# Fitting a minibinder to a helix of mimivirus resolvase R771

How does a small protein grip a helix that mixes oily side chains with charged ones? Nonpolar groups gain from leaving water, while charges pay for burial unless they find a partner. This is the problem posed by a site near the C-terminus of putative resolvase R771 from Acanthamoeba polyphaga mimivirus.

Target: MSKYMGGKEASSVLGVHQRTLYQWDKKGWIKTIRTKGGKRLYDVGSYLADKDEESKEDHKLSICYVRVSSNNQKDDLERQIKFMKKKYPNHTIIKDISSGINMNRKGLNKIIDLAIEGRVKEVVVAYKDRLARFGFSLIERLIEKYSDGKIVVVRKKENQEPQEELMEDMMDVMNVFIARRNGLKKYSNK

Starting binder, 83 residues: SESPEEKKLLKAMREILFRIWKVGKKMIGETRRKIKNGEGSLKENKAYLRKLMREARQLYKWMKQVFGPDSKEVKDFYKDFFQ

Modelled complex:
Amino acid sequence: MSKYMGGKEASSVLGVHQRTLYQWDKKGWIKTIRTKGGKRLYDVGSYLADKDEESKEDHKLSICYVRVSSNNQKDDLERQIKFMKKKYPNHTIIKDISSGINMNRKGLNKIIDLAIEGRVKEVVVAYKDRLARFGFSLIERLIEKYSDGKIVVVRKKENQEPQEELMEDMMDVMNVFIARRNGLKKYSNK
Amino acid sequence: SESPEEKKLLKAMREILFRIWKVGKKMIGETRRKIKNGEGSLKENKAYLRKLMREARQLYKWMKQVFGPDSKEVKDFYKDFFQ
């Protein structure tokens, strides 16, 4: 049964960004009409009825994400891939050779794009720092909000409180900054 | 002498260290209070305090590197965590 609503209301009901609704309209995945004032209305009722007959889980991806910081670590990257294929044989492998502080990684960006599109069931990483040195909670919230998906961390730390996780994240940032400063001193001193 | 890049990095490091200091002081204080008041598991709280004190020693090392070993900041940090 058709039920038309504006972009903001449709975004809230469907749990996706308005940009996603705009892309769905462009792709013909959701029916739209225009008011006399030119506002776009989305047929959320028909969209939900079609999705009730098809499991939303059937078009979501389960992803294993692996990462190393440099080309010198390719053997470790291959070990991560072998581990993930053995444990999660049906998961899509996405990989990066880039620093954990570089948030403009090709593989990570693909995951974020898929998440915003509602297409991520889960992302599996060996450790939190494979995904990001900081901002892990932000990426987790994006996946949860836009895809109703989750992040699975294979090697979990026991009984962490919110303050403890914040402390660990800040300690990790300091380690990165110390390493960067040591690099600058190396060039400065010799 | 410090390059502009080094000055920017040091400024960011100082700000992060102050945040770790604030959060660490609160966490240590809360854990010590639980131990004093007999709240929760004594064994688990003592183990947690040992972990926090290891992290405080690492932070002290960084504080000395960033502010200098004789700085007011390092002296104040030491007083907060180790005296």

Every structure and binding effect here is computed, and none is measured. Each trial mutates the best binder so far, called the parent, and is compared with it.

## Along the binder's two helices

Trial 1 puts methionine in place of Glu6 and phenylalanine in place of Met13, both on helix 1. The starting binder has no reliable placement on the target, so their original contacts are unknown. Better, worse or a tie?

Prediction: worse, and the parent stays. The variant cannot be placed reliably either, so contacts offer no explanation.

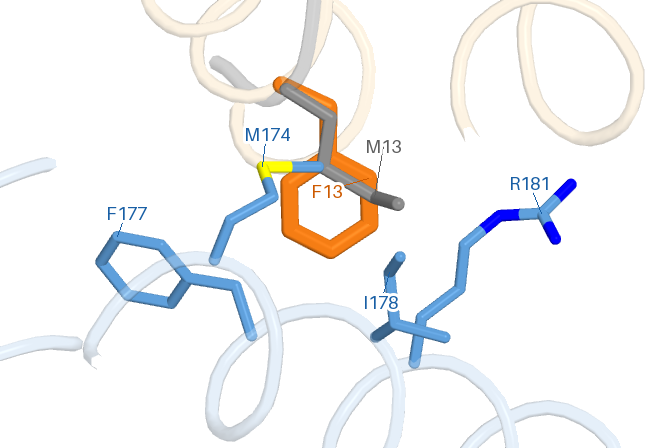
Phenylalanine (orange) in place of Met13 (gray), with target Met174, Phe177, Ile178 and Arg181 (blue) and the old binder laid onto the new pose. Here and below, any dashes link polar atoms that lie close in one sampled model; the text goes by what most predictions agree on, which may be fewer bonds.

Trial 2 puts tryptophan in place of Glu30 on helix 1 and tyrosine in place of Gln65 on helix 2, again with no known contacts. Does binding improve?

Prediction: no, it regresses, and both mutations are dropped. The binding arrangement remains uncertain, as does the cause.

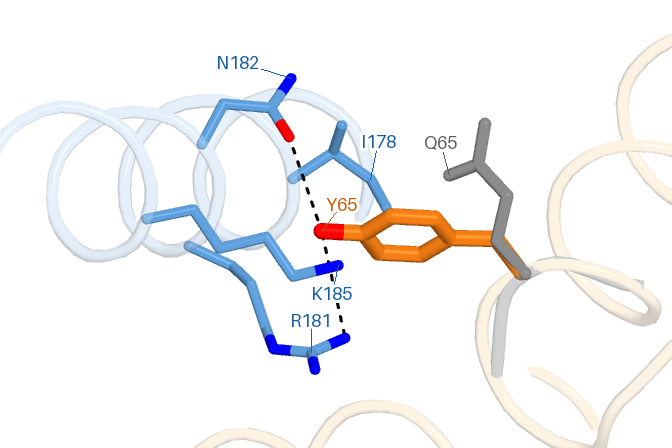
Tyrosine in place of Gln65, with target Ile178, Arg181, Asn182 and Lys185, the binders superimposed.

Trial 3 puts leucine in place of both Ile16 and Val23 on helix 1, whose partners are likewise unknown. Does the association become less stable?

Prediction: no, it becomes far more stable, and this variant is the new parent. A defined complex appears, with Leu16 against target Met170, Val173, Met174 and Phe177, and Leu23 against target Gln163, Leu166, Met167 and Met170. Leucine branches farther from the backbone than isoleucine or valine and favors helices more, so it may both steady the helix and fit this largely oily strip. The two mutations share the credit.

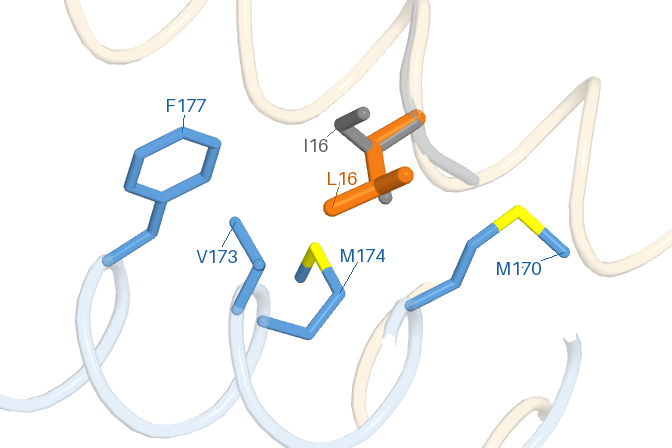
Leucine in place of Ile16, with target Met170, Val173, Met174 and Phe177, the binders superimposed.

## The polar ends of the site

Trial 4 puts leucine in place of Tyr48, a helix 2 residue that rests against target Glu164 and hydrogen-bonds to it. Is this binder stronger or weaker?

Prediction: neither, about on par with the parent, which stays. Leu48 keeps the contact without the hydrogen bond, and binder Lys51 gains a salt bridge to target Glu168. The lost bond may be worth little, or the bridge may offset it.

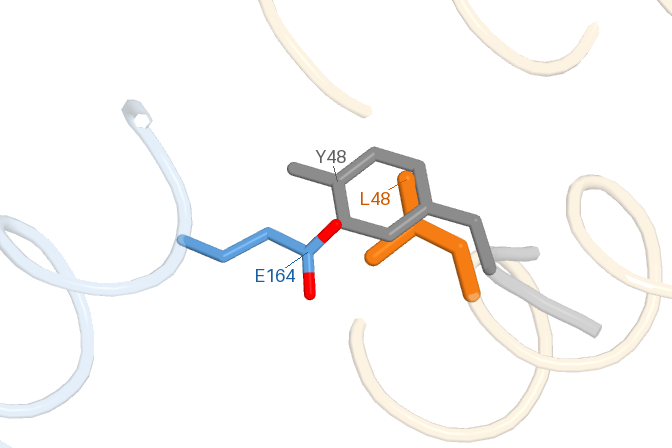
Leucine in place of Tyr48, beside target Glu164.

Trial 5 puts tryptophan in place of Glu5, which sits early in helix 1, forms a salt bridge with target Arg180 and touches target Leu184. Would you call it better, worse or a tie?

Prediction: worse, so Glu5 stays. Trp5 still touches target Leu184, but the bridge is gone. Losing a polar partner for the arginine is a plausible cost, though several contacts elsewhere also shift.

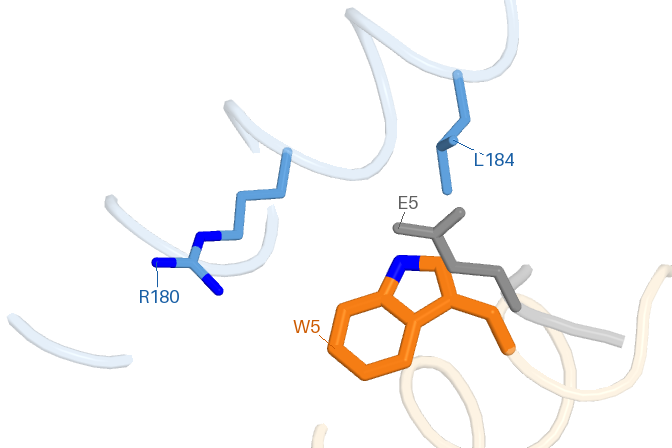
Tryptophan in place of Glu5, with target Arg180 and Leu184.

Trial 6 puts glutamine in place of Lys26, which only grazes target Gln163 from helix 1. Is that an improvement?

Prediction: no, binding is about the same, and the parent stays. Gln26 brushes the same residue just as lightly, suggesting that the positive charge matters little here.

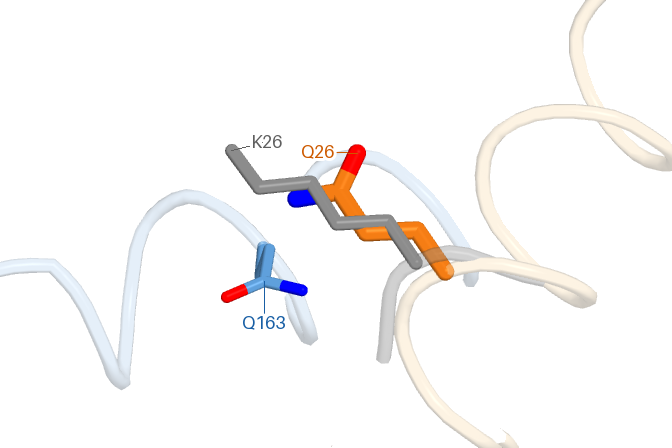
Glutamine in place of Lys26, near target Gln163.

## Around target Met174 and the nearby arginines

Trial 7 puts isoleucine in place of Trp62, which lies on helix 2 against target Met171, Met174, Asn175 and Ile178. Does this destabilize the complex?

Prediction: yes, greatly, so Trp62 stays. The variant has no dependable position on the target. Isoleucine is hydrophobic too, but probably cannot cover the surface spanned by the broad indole ring.

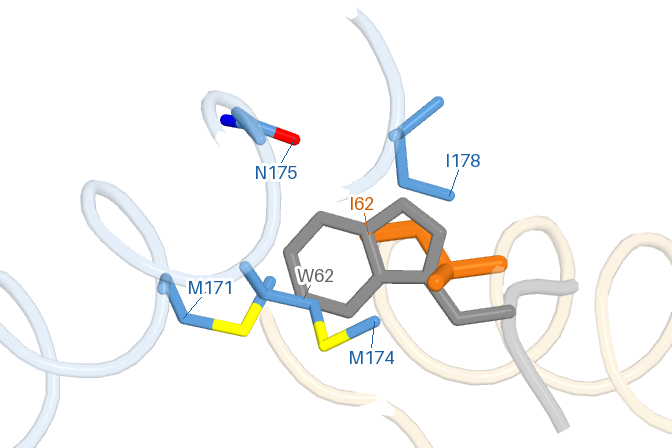
Isoleucine in place of Trp62, with target Met171, Met174, Asn175 and Ile178.

Trial 8 puts serine in place of Met13 and lysine in place of Gly29, both on helix 1. Met13 nestles among target Met174, Phe177, Ile178 and Arg181, while Gly29 has no lasting target contact. Stronger or weaker?

Prediction: weaker, and neither mutation is kept. Ser13 only skims target Met174 and Phe177. A short polar side chain likely leaves that oily patch poorly covered, although Lys29, still without a steady target partner, may also contribute.

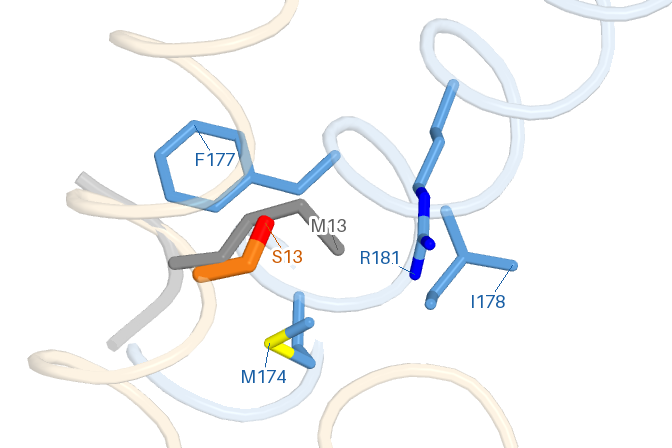
Serine in place of Met13, with target Met174, Phe177, Ile178 and Arg181.

Trial 9 puts tyrosine in place of Glu5, the salt-bridge partner of target Arg180 and neighbor of target Leu184. Better, worse or a tie?

Prediction: a tie, so Glu5 remains. Tyr5 lies against both residues and hydrogen-bonds to the arginine. Set beside the tryptophan result, this suggests that a ring is tolerated here if a polar link to the arginine survives.

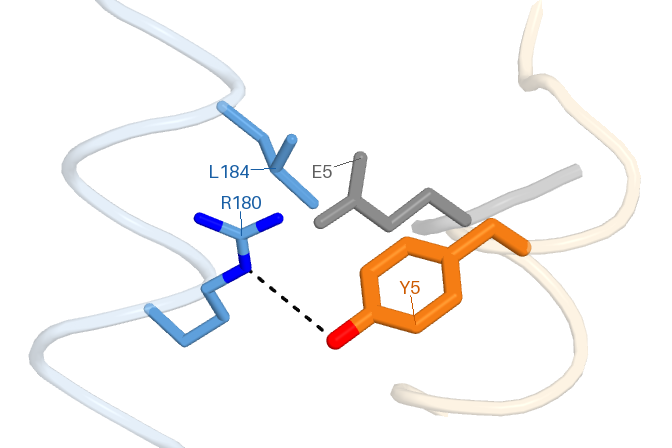
Tyrosine in place of Glu5, with target Arg180 and Leu184.

Trial 10 moves one residue along helix 1, putting tryptophan in place of Glu6, which forms a salt bridge with target Arg181. Does the variant improve on its parent?

Prediction: no, it is a large regression, and Glu6 stays. The binder can no longer be placed with confidence. Lost charge pairing may be responsible, perhaps along with added bulk. Trial 1 also removes this acid and fares worse, though alongside a second mutation.

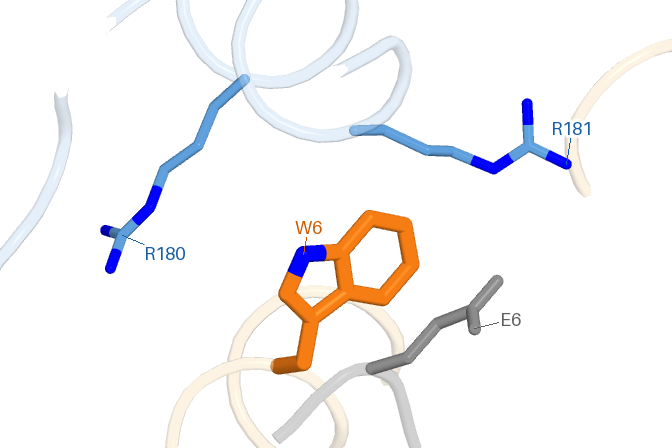
Tryptophan in place of Glu6, with target Arg180 and Arg181, the binders superimposed.

## The flanks of the hydrophobic strip

Trial 11 puts leucine in place of Tyr48 and methionine in place of Ala56, both on helix 2. Tyr48 touches and hydrogen-bonds to target Glu164, while Ala56 makes no consistent target contact. Is the association less stable?

Prediction: no, it is slightly more stable, and both mutations pass into the new parent. Leu48 still meets target Glu164, and Met56 just reaches target Met167. Since Leu48 alone ties, the longer side chain at 56 probably supplies the gain, by itself or together with the leucine. The bridge from binder Lys51 to target Glu168 also appears, but it occurs in tied and losing variants too.

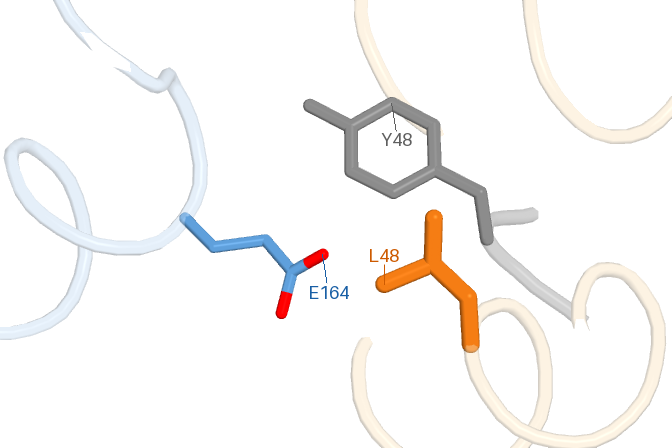
Leucine in place of Tyr48, next to target Glu164.

Trial 12 puts valine in place of Leu10, which leans on target Arg181 from helix 1. Is the result a stronger or a weaker binder?

Prediction: neither, about level, so Leu10 stays. Val10 reaches the same arginine, which gains a salt bridge to binder Glu6 and loses a backbone hydrogen bond with binder Gln65. The smaller side chain seems sufficient.

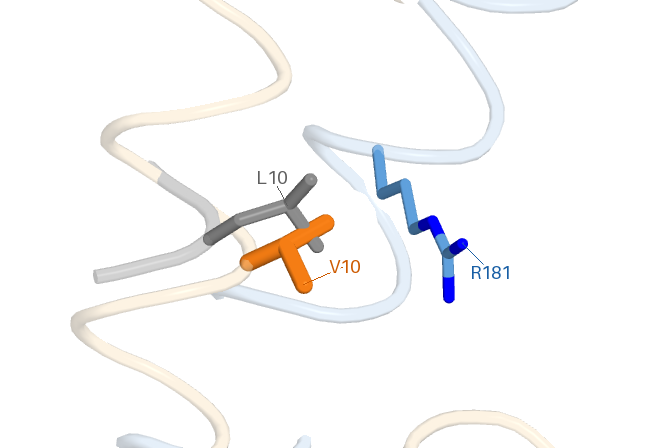
Valine in place of Leu10, beside target Arg181.

Trial 13 puts glutamine in place of both Ala12 on helix 1 and Glu55 on helix 2, which touch target Phe177 and Met171 respectively. Which label fits: better, worse or tie?

Prediction: tie, and the parent is unchanged. Each glutamine keeps its predecessor's contact. Both positions appear tolerant, though opposing effects could cancel.

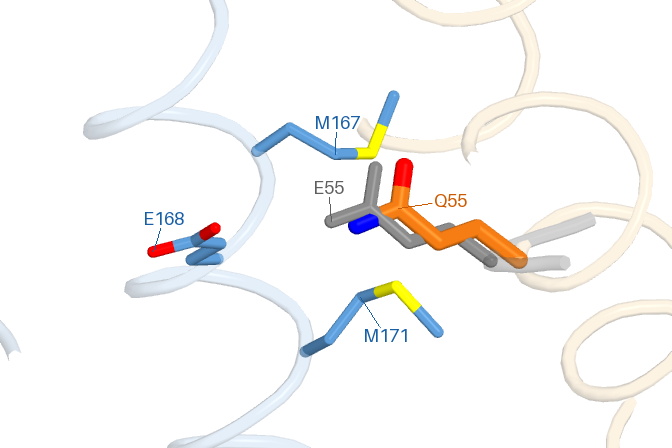
Glutamine in place of Glu55, with target Met167, Glu168 and Met171.

Trial 14 puts alanine in place of Leu59, a helix 2 residue with no persistent target contact. Does this improve binding?

Prediction: yes, slightly, and the mutation is kept. Ala59 has no persistent target contact either, so the interface contacts do not explain the gain.

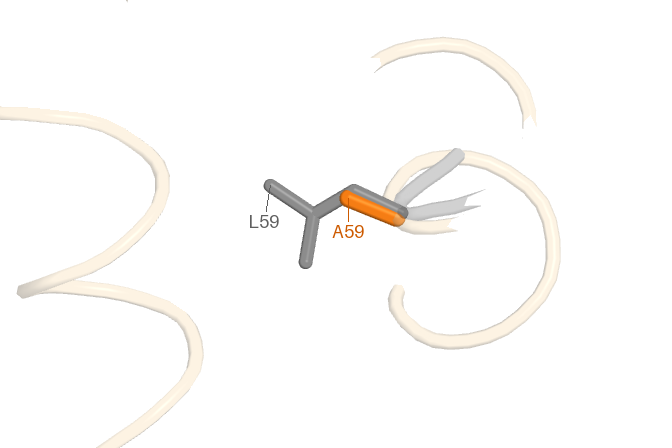
Alanine in place of Leu59, the binders superimposed, with no target residue near enough to draw.

## The whole interface

The best design overall carries leucine at 16, 23 and 48, methionine at 56 and alanine at 59. It is predicted to bind far better than the start, with moderate confidence in the modelled interface.

Final binder: SESPEEKKLLKAMRELLFRIWKLGKKMIGETRRKIKNGEGSLKENKALLRKLMREMRQAYKWMKQVFGPDSKEVKDFYKDFFQ

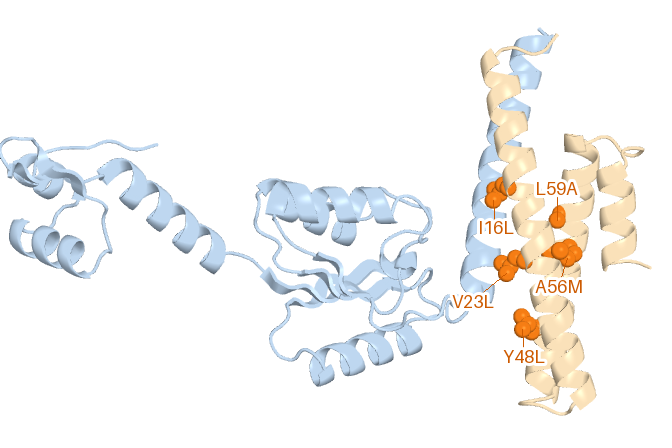
The final complex, target pale blue and binder pale orange, with side chains that differ from the start as orange spheres.

So what does this target want? The predictions favor continuous nonpolar cover from target Leu166 to Ile178. On binder helix 1, that means the leucine pair at 16 and 23 and a long nonpolar side chain such as methionine at 13, with Leu9, Leu17 and Ile20 adding modelled contacts that no trial tests. On helix 2, it means the broad ring of Trp62, with perhaps a little help from Met56 and Ala59.

At the edge, the predictions favor polar partners for the target's arginines: glutamate or tyrosine at binder position 5, and glutamate at 6. Binder positions 10, 12, 26, 48 and 55 appear to accept the alternatives tried. The changes to avoid are tryptophan at 5 or 6, a much smaller side chain at 62, and probably a small polar one at 13.